A minibinder on the helices of FliS

The starting design is a 63-residue minibinder with three helices, set against the flagellar protein FliS from a Marinimicrobia bacterium. All structures and outcomes described here are computed predictions, and none has been measured.

Target sequence: MWNNYMQRESEKTNPYLVQKILTASSEQLVAYIYDAAIISCARKEKVKASQAVQELINSLNFDSDKNIAVKFFQLYHYILDQINSENFNRARELLNELRETWNKAMKIT

Starting binder sequence: MKKLEFTKEEKELIEKYGINFPFGDDSEMEEIEKKLSGEEKKIYDKVMDKMWDFNIEYLKAMQ

The predicted pose of the binder on its target:
Amino acid sequence: MWNNYMQRESEKTNPYLVQKILTASSEQLVAYIYDAAIISCARKEKVKASQAVQELINSLNFDSDKNIAVKFFQLYHYILDQINSENFNRARELLNELRETWNKAMKIT
Amino acid sequence: MKKLEFTKEEKELIEKYGINFPFGDDSEMEEIEKKLSGEEKKIYDKVMDKMWDFNIEYLKAMQ
Repeated sequence: MWNNYMQRESEKTNPYLVQKILTASSEQLVAYIYDAAIISCARKEKVKASQAVQELINSLNFDSDKNIAVKFFQLYHYILDQINSENFNRARELLNELRETWNKAMKIT
Repeated sequence: MKKLEFTKEEKELIEKYGINFPFGDDSEMEEIEKKLSGEEKKIYDKVMDKMWDFNIEYLKAMQ
């Protein structure tokens, strides 16, 4: 029900853009959160960048592939520290590298 | 959860510059920002905030 209301209202304003989010797989949605974090860092928006990285941390599944999840967890916390220190260029660089790694591993084009 | 709604001016800006969501390429964003007038920058900032909020709130709802 929510999806129908949001899809209809958003399609009136920018249907292609909203459709990409509403139809995204879980893996694609993580890729989109990388984008949100990267943009927030580029705009020097500390609170939003931190929120986006926290959602990346929340998306980790330690049950299915613990070794990979631990490595991402450590990297995301380092990035969060960089954002909190206002080292936005370093955070942005690392997020771009992780996004590329994620896209390749999940075969996202 | 907030609706994703754009005013007429916001829709026109999105179409004019081909603003993508998810934001995709921060280099493309920076190039768009260089072209914005002062008035367009105000509208752009609102568009970016709305798109960001929608993306994050949707992720939270899907978890």

The binder's third helix lies along a largely nonpolar stretch of the target, from L17 and I21 past L29 and I33 to A36 and A52. The loop after its first helix touches target K20, Y32 and I39, and its acidic residues pair with target R43, K48 and R92. Each trial mutates the parent, meaning the best design so far, and is compared with it.

Trial 1 makes F23H/E33D. In the binder's loop, F23 rests on target A36 and I39, while E33 in the second helix forms a salt bridge with target R43. The variant ranks worse and cannot be placed reliably on the target. The shorter aspartate may struggle to reach the arginine, but its effect cannot be separated from that of the histidine.

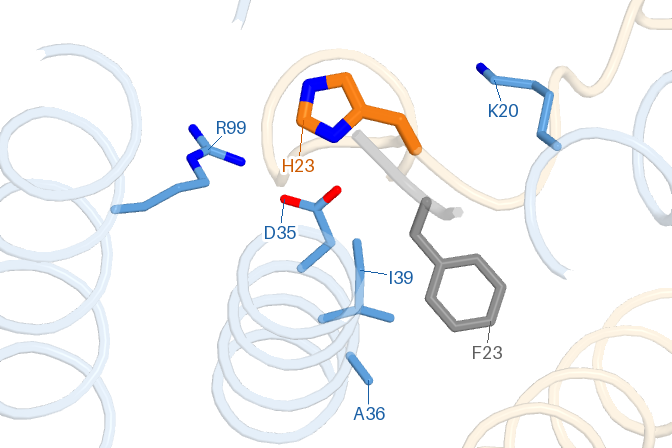
F23H laid onto the parent's pose near target A36 and I39, with the old side chain gray, the new one orange and target residues blue. Here and below, any dashes link polar atoms that lie close in one sampled model; some don't hold up in repeat predictions, and the text doesn't count them.

Trial 2, D26Q, replaces a second-helix aspartate that lies against target I38 and pairs with R92. The predicted effect is strongly negative, and no dependable binding geometry emerges. Glutamine can form hydrogen bonds but has no charge, so the loss of the salt bridge is a likely cause.

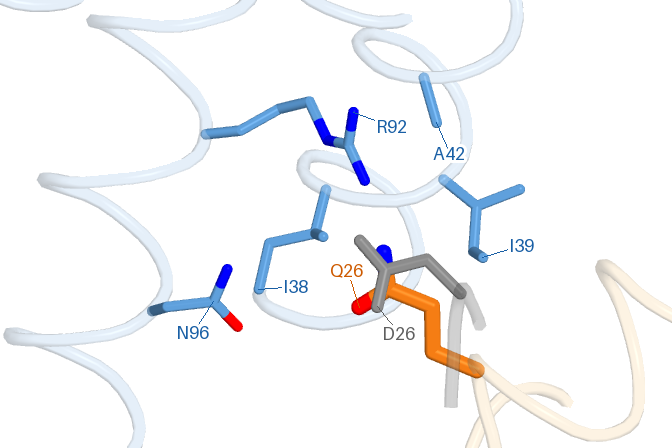
D26Q with target I38, I39, R92 and N96.

Trial 3 combines P22M/F54R. The binder's loop proline touches target K20 and Y32, and F54 in the third helix covers target V18 and I21. This design is expected to be a far weaker binder, and its placement is uncertain. Removing proline may loosen the loop, and arginine brings charge to a nonpolar patch; either could be responsible.

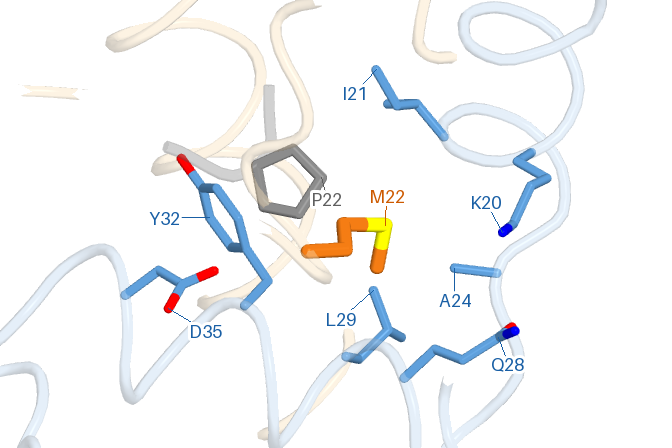
P22M with target K20, I21 and Y32.

In trial 4, Y44R changes a third-helix tyrosine that only grazes target R43. The variant ranks far worse, with no settled position on the target. So faint a contact hardly explains this, although arginine might repel R43 or deprive the binder of internal packing.

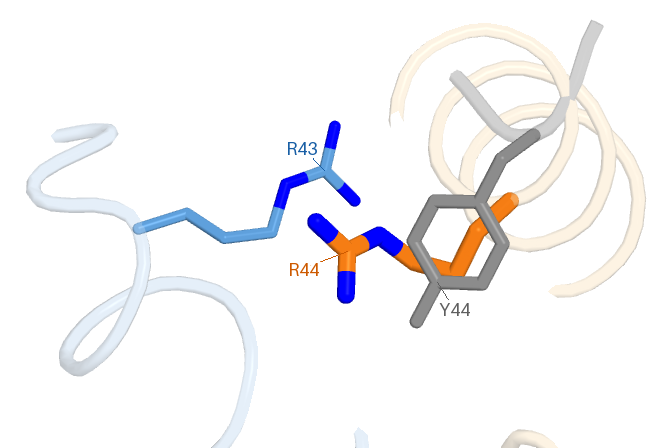
Y44R beside target R43.

Trial 5 is I14N, at a position in the binder's first helix that has no consistent contact with the target. The mutation is expected to reduce affinity sharply, and the complex is poorly defined. Interface contacts offer no explanation; the isoleucine may help hold the binder's own fold together.

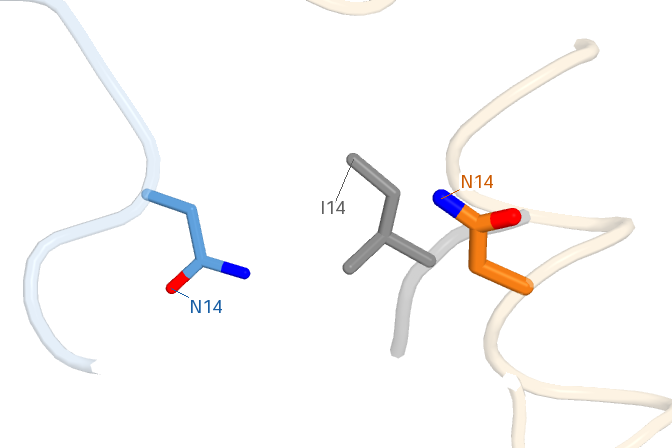
The binder's I14N mutation near target N14.

Trial 6 makes W52F in the third helix, where the tryptophan sits against target A36, K48, Q51 and A52 and donates a hydrogen bond to S40. The predicted effect is strongly positive, and the variant becomes the parent. Phenylalanine gives up the hydrogen bond but keeps the same packing partners. Elsewhere, binder N20 gains a hydrogen bond to target K20, and binder N55 meets target I33. The smaller ring probably fits this site more comfortably, letting the helix settle.

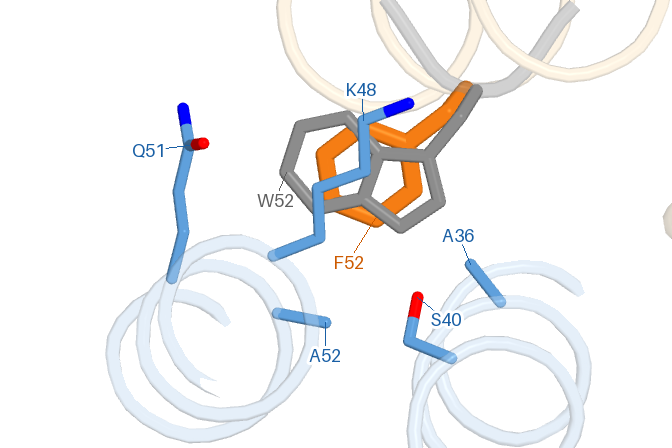
W52F among target A36, S40, K48, Q51 and A52.

Trial 7, I19L, alters a binder loop residue that brushes target L17. The ranking is essentially unchanged, so the parent stays. Leucine is just as peripheral, and while binder I14 picks up target L17, binder N55 loses target I33. The two similar side chains seem interchangeable here.

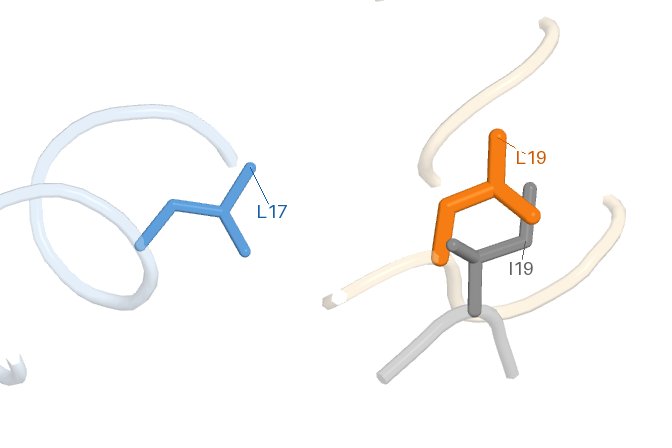
I19L beside target L17.

Trial 8 pairs G24E/L59K. The loop glycine scarcely reaches target R99, and in this parent the third-helix leucine rests on target I33. The variant ranks better, and both mutations are carried forward. The backbone of E24 now forms a hydrogen bond with R99. K59 stretches across target L29, V30, I33 and E55, making a salt bridge with E55 and a hydrogen bond with S59, although binder N20 loses its bond to target K20. Lysine plausibly suits a site with a nonpolar floor and a polar rim, but either mutation could account for the gain.

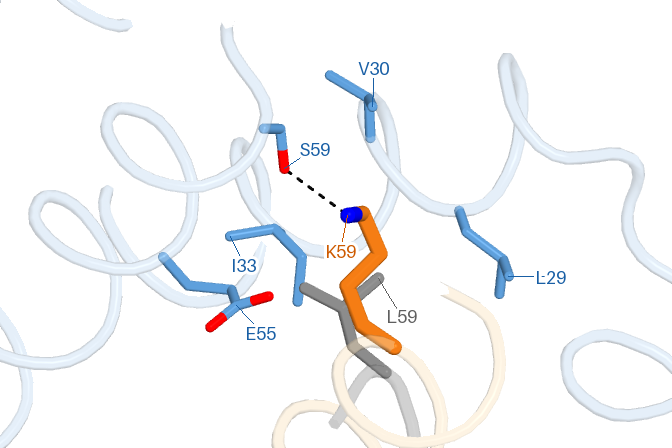
L59K with target L29, V30, I33, E55 and S59.

Trial 9 introduces E30D/Y58Q. In the second helix, E30 pairs with target R92; in the third, Y58 covers target I21, L22 and L29 and hydrogen-bonds to the backbone of L22. The pair is expected to reduce affinity greatly. D30 preserves the salt bridge, whereas Q58 retains only I21, and the binder's loop contacts shift. The lost tyrosine interactions are the likelier cause, though neither mutation is tested alone.

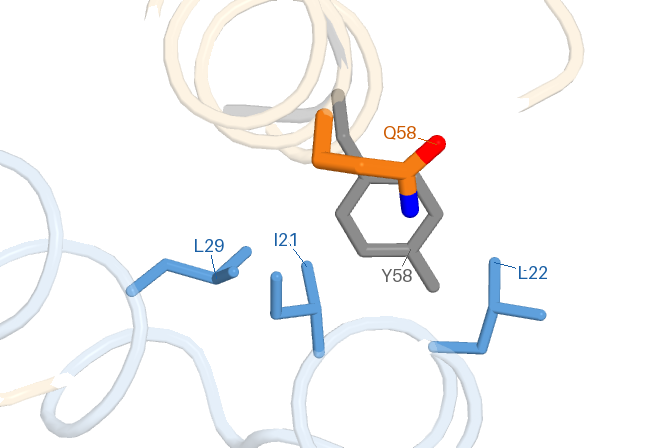
Y58Q with target I21, L22 and L29.

Trial 10, M51S/F52P, changes neighbours in the third helix: M51 touches target L17, and F52 occupies the site between target A36, K48, Q51 and A52. The design ranks far worse and has no trustworthy pose. Both mutations remove nonpolar bulk, and proline, which lacks a backbone amide hydrogen, may also disrupt the helix.

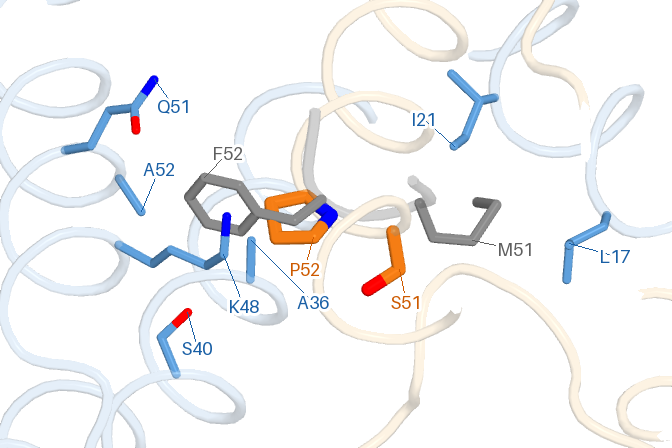
M51S/F52P laid onto the parent's pose, with target L17, I21, A36, K48, Q51 and A52.

Trial 11 reverses a charge with K60E, near the end of the third helix, where the lysine lies against target E55. The predicted effect is neutral, and the mutation is not kept. E60 still touches E55 despite their like charges, while binder E24 gains a salt bridge with target K20. Solvent may soften the repulsion at this edge, or the new pairing may offset it.

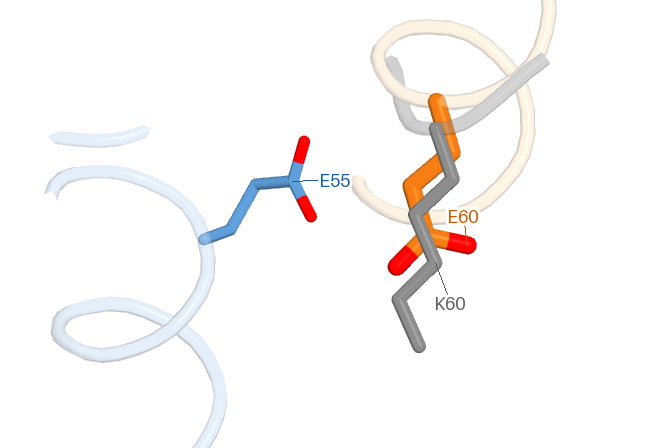
K60E beside target E55.

Trial 12 makes F23Y/N55Q. Binder F23 now rests on target I39, and N55 in the third helix touches target I21 and Y32, hydrogen-bonding to the latter's backbone. The variant ranks about level with the parent, which is retained. Y23 keeps I39, and Q55 keeps the asparagine's interactions while adding target I33. Conserving the ring and the amide apparently conserves the fit.

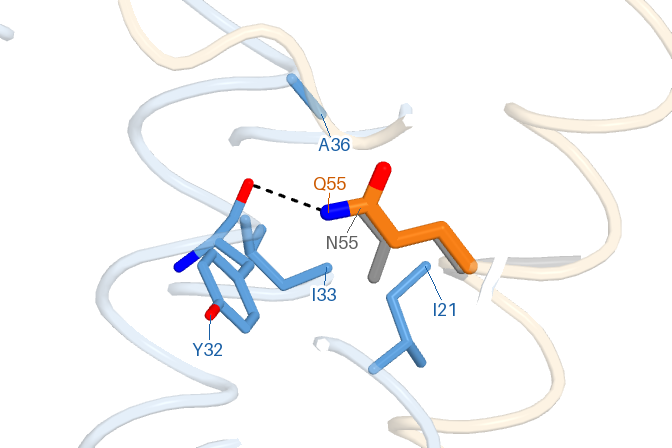
N55Q with target I21, Y32, I33 and A36.

In trial 13, N20S shortens a binder loop residue in faint contact with target Y16, L17 and K20. Predicted affinity is about the same, and the parent stands. Serine only skims L17, which suggests that this position contributes little.

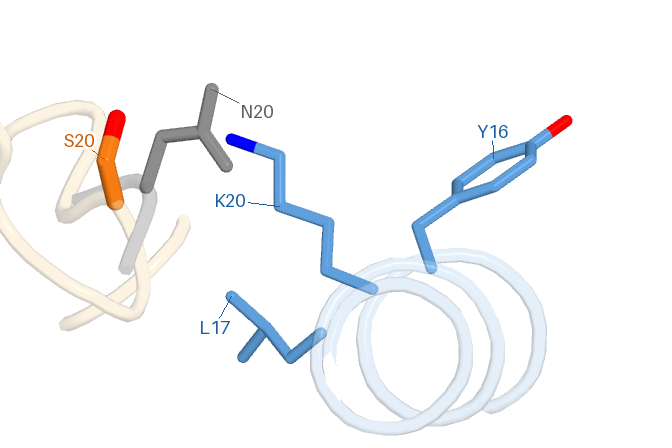
N20S near target Y16, L17 and K20.

Trial 14, D49L, replaces a third-helix aspartate that forms a salt bridge with target K48. The result is expected to be a much weaker binder, and no convincing arrangement of the complex is found. Leucine cannot pair with lysine and puts a nonpolar group at a charged site, which probably explains the loss.

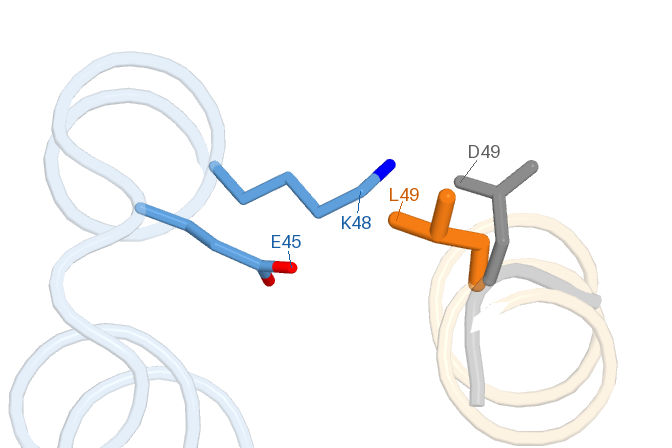
D49L laid onto the parent's pose near target E45 and K48.

Trial 15 combines I14H/Y58V. Binder I14 has no persistent target contact, while Y58 spans target I21, L22 and L29 and bonds to the L22 backbone. The predicted effect is negative. H14 reaches target Y16 and L17, but V58 keeps only I21 and L29, and binder K59 loses its salt bridge to target E55. Both replacements of Y58 thus give up L22, suggesting that the tyrosine's reach and hydroxyl matter, although disturbing I14 may also contribute.

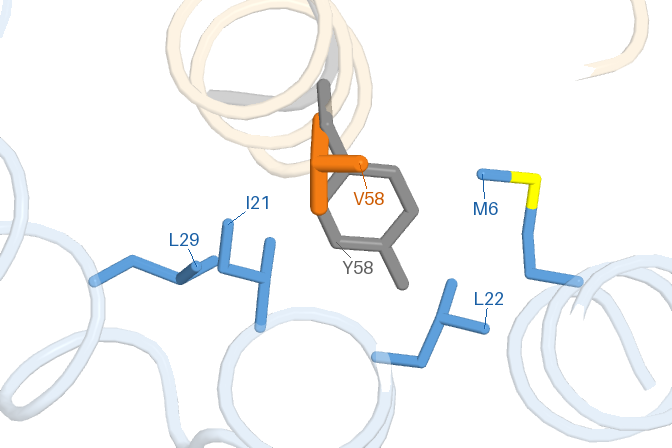
Y58V with target M6, I21, L22 and L29.

Trial 16 revisits the third helix with K59F. The lysine lies across target L29, V30 and I33, with a salt bridge to E55 and a hydrogen bond to S59. The mutation is expected to enhance affinity and passes into the parent. Phenylalanine makes neither polar bond but packs against all those residues, and binder I56 regains contact with target E55. Covering this surface with a broad nonpolar ring appears to be worth more than the lysine's bonds.

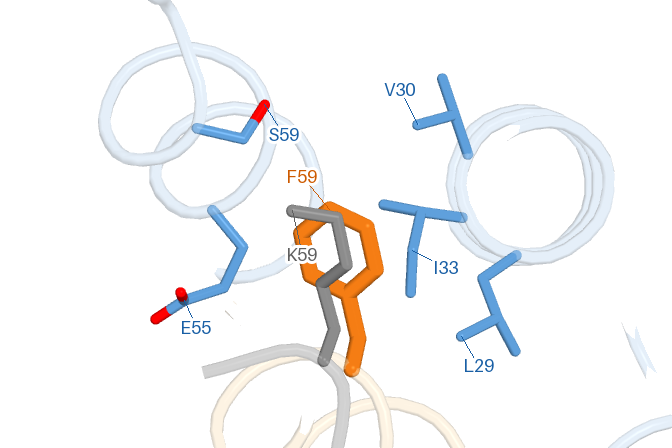
K59F with target L29, V30, I33, E55 and S59.

Trial 17 makes P22A/F59Y. The loop proline contacts target K20, I21 and Y32, and F59 covers target L29, V30, I33, E55 and S59. The variant ranks worse. A22 holds only Y32; Y59 keeps the ring's contacts and adds a hydrogen bond to S59, but binder Y58 loses its bond to the target L22 backbone. The cost could come from a looser loop or from accommodating the added hydroxyl.

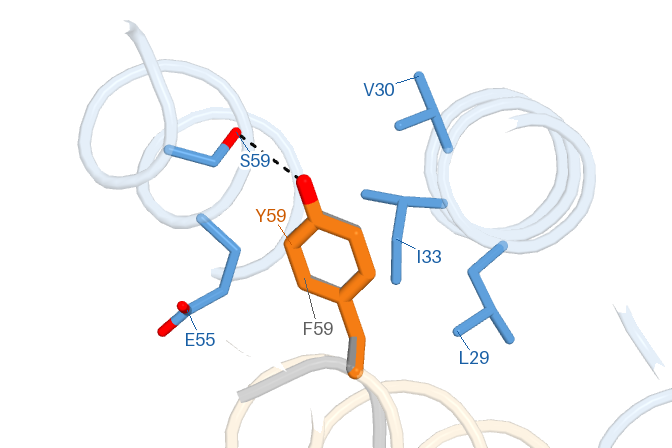
F59Y with target L29, V30, I33, E55 and S59.

Trial 18, F23P, replaces the binder loop ring that rests on target I39. The ranking barely moves, and the parent is kept. Proline also touches I39, while binder F21 gains target V18 and I21 as other contacts in that region lapse. An aromatic ring seems unnecessary here.

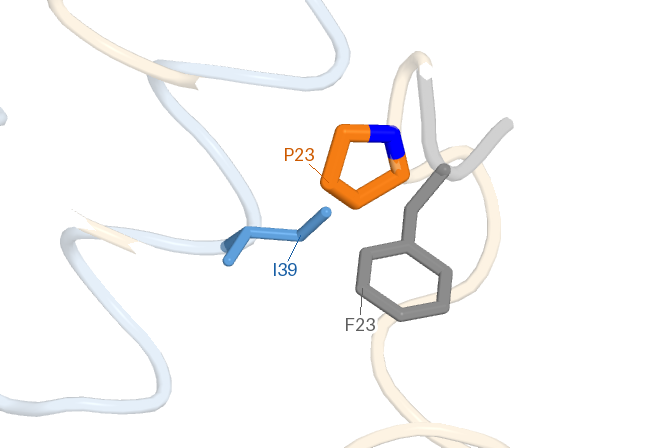
F23P beside target I39.

Trial 19 pairs E24L/F52M. Binder E24 forms a salt bridge with target K20, touches Y32 and bonds to R99 through its backbone, while F52 sits against target A36, K48, Q51 and A52. The design is expected to be a weaker binder and is set aside. L24 loses the glutamate's interactions and merely grazes target I39, and M52 shifts to I39 and K48. Either the missing charge or the poorer filling of the site may be responsible.

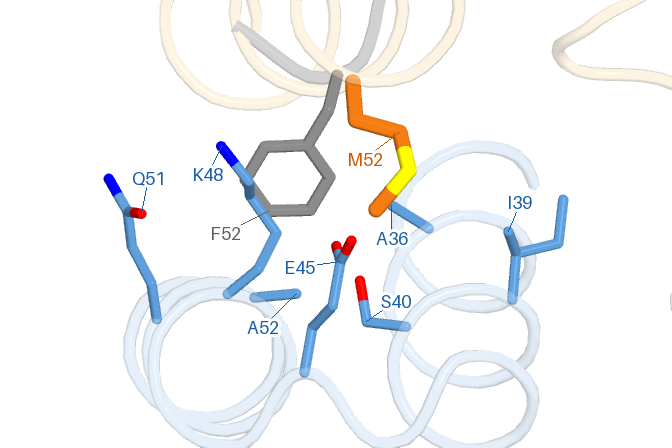
F52M with target A36, I39, K48, Q51 and A52.

The best design overall is the variant from trial 16, which differs from the start by G24E/W52F/L59F. It ranks far better than the starting design, and its interface is predicted with confidence.

Final binder sequence: MKKLEFTKEEKELIEKYGINFPFEDDSEMEEIEKKLSGEEKKIYDKVMDKMFDFNIEYFKAMQ

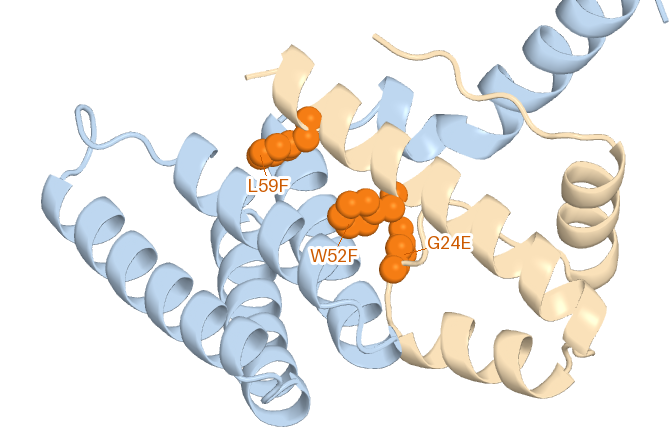
The whole final complex, with the target pale blue, the binder pale orange and the side chains that differ from the start as orange spheres.

The predictions favor a third helix that presents well-sized aromatic rings to this target. Phenylalanine is preferred to tryptophan at binder position 52, beside target A36 and A52, and to lysine at 59, over target L29, V30 and I33, even though each exchange sacrifices polar bonding. Evidence from paired mutations also supports keeping Y58 against target L22, F54 on the patch around target V18 and I21, and P22 in the loop.

Around this core, the predictions favor acidic side chains facing the target's basic ones, most clearly binder D26 at target R92 and D49 at target K48, and less certainly E24 at target K20 and E33 at target R43. Binder positions 19, 20, 23, 55 and 60 accept at least some substitution without benefit. The changes to avoid are neutralizing D26 or D49, shrinking Y58, placing proline in the third helix, and putting polar or charged residues in place of I14 or Y44, which appear to matter despite touching the target only lightly.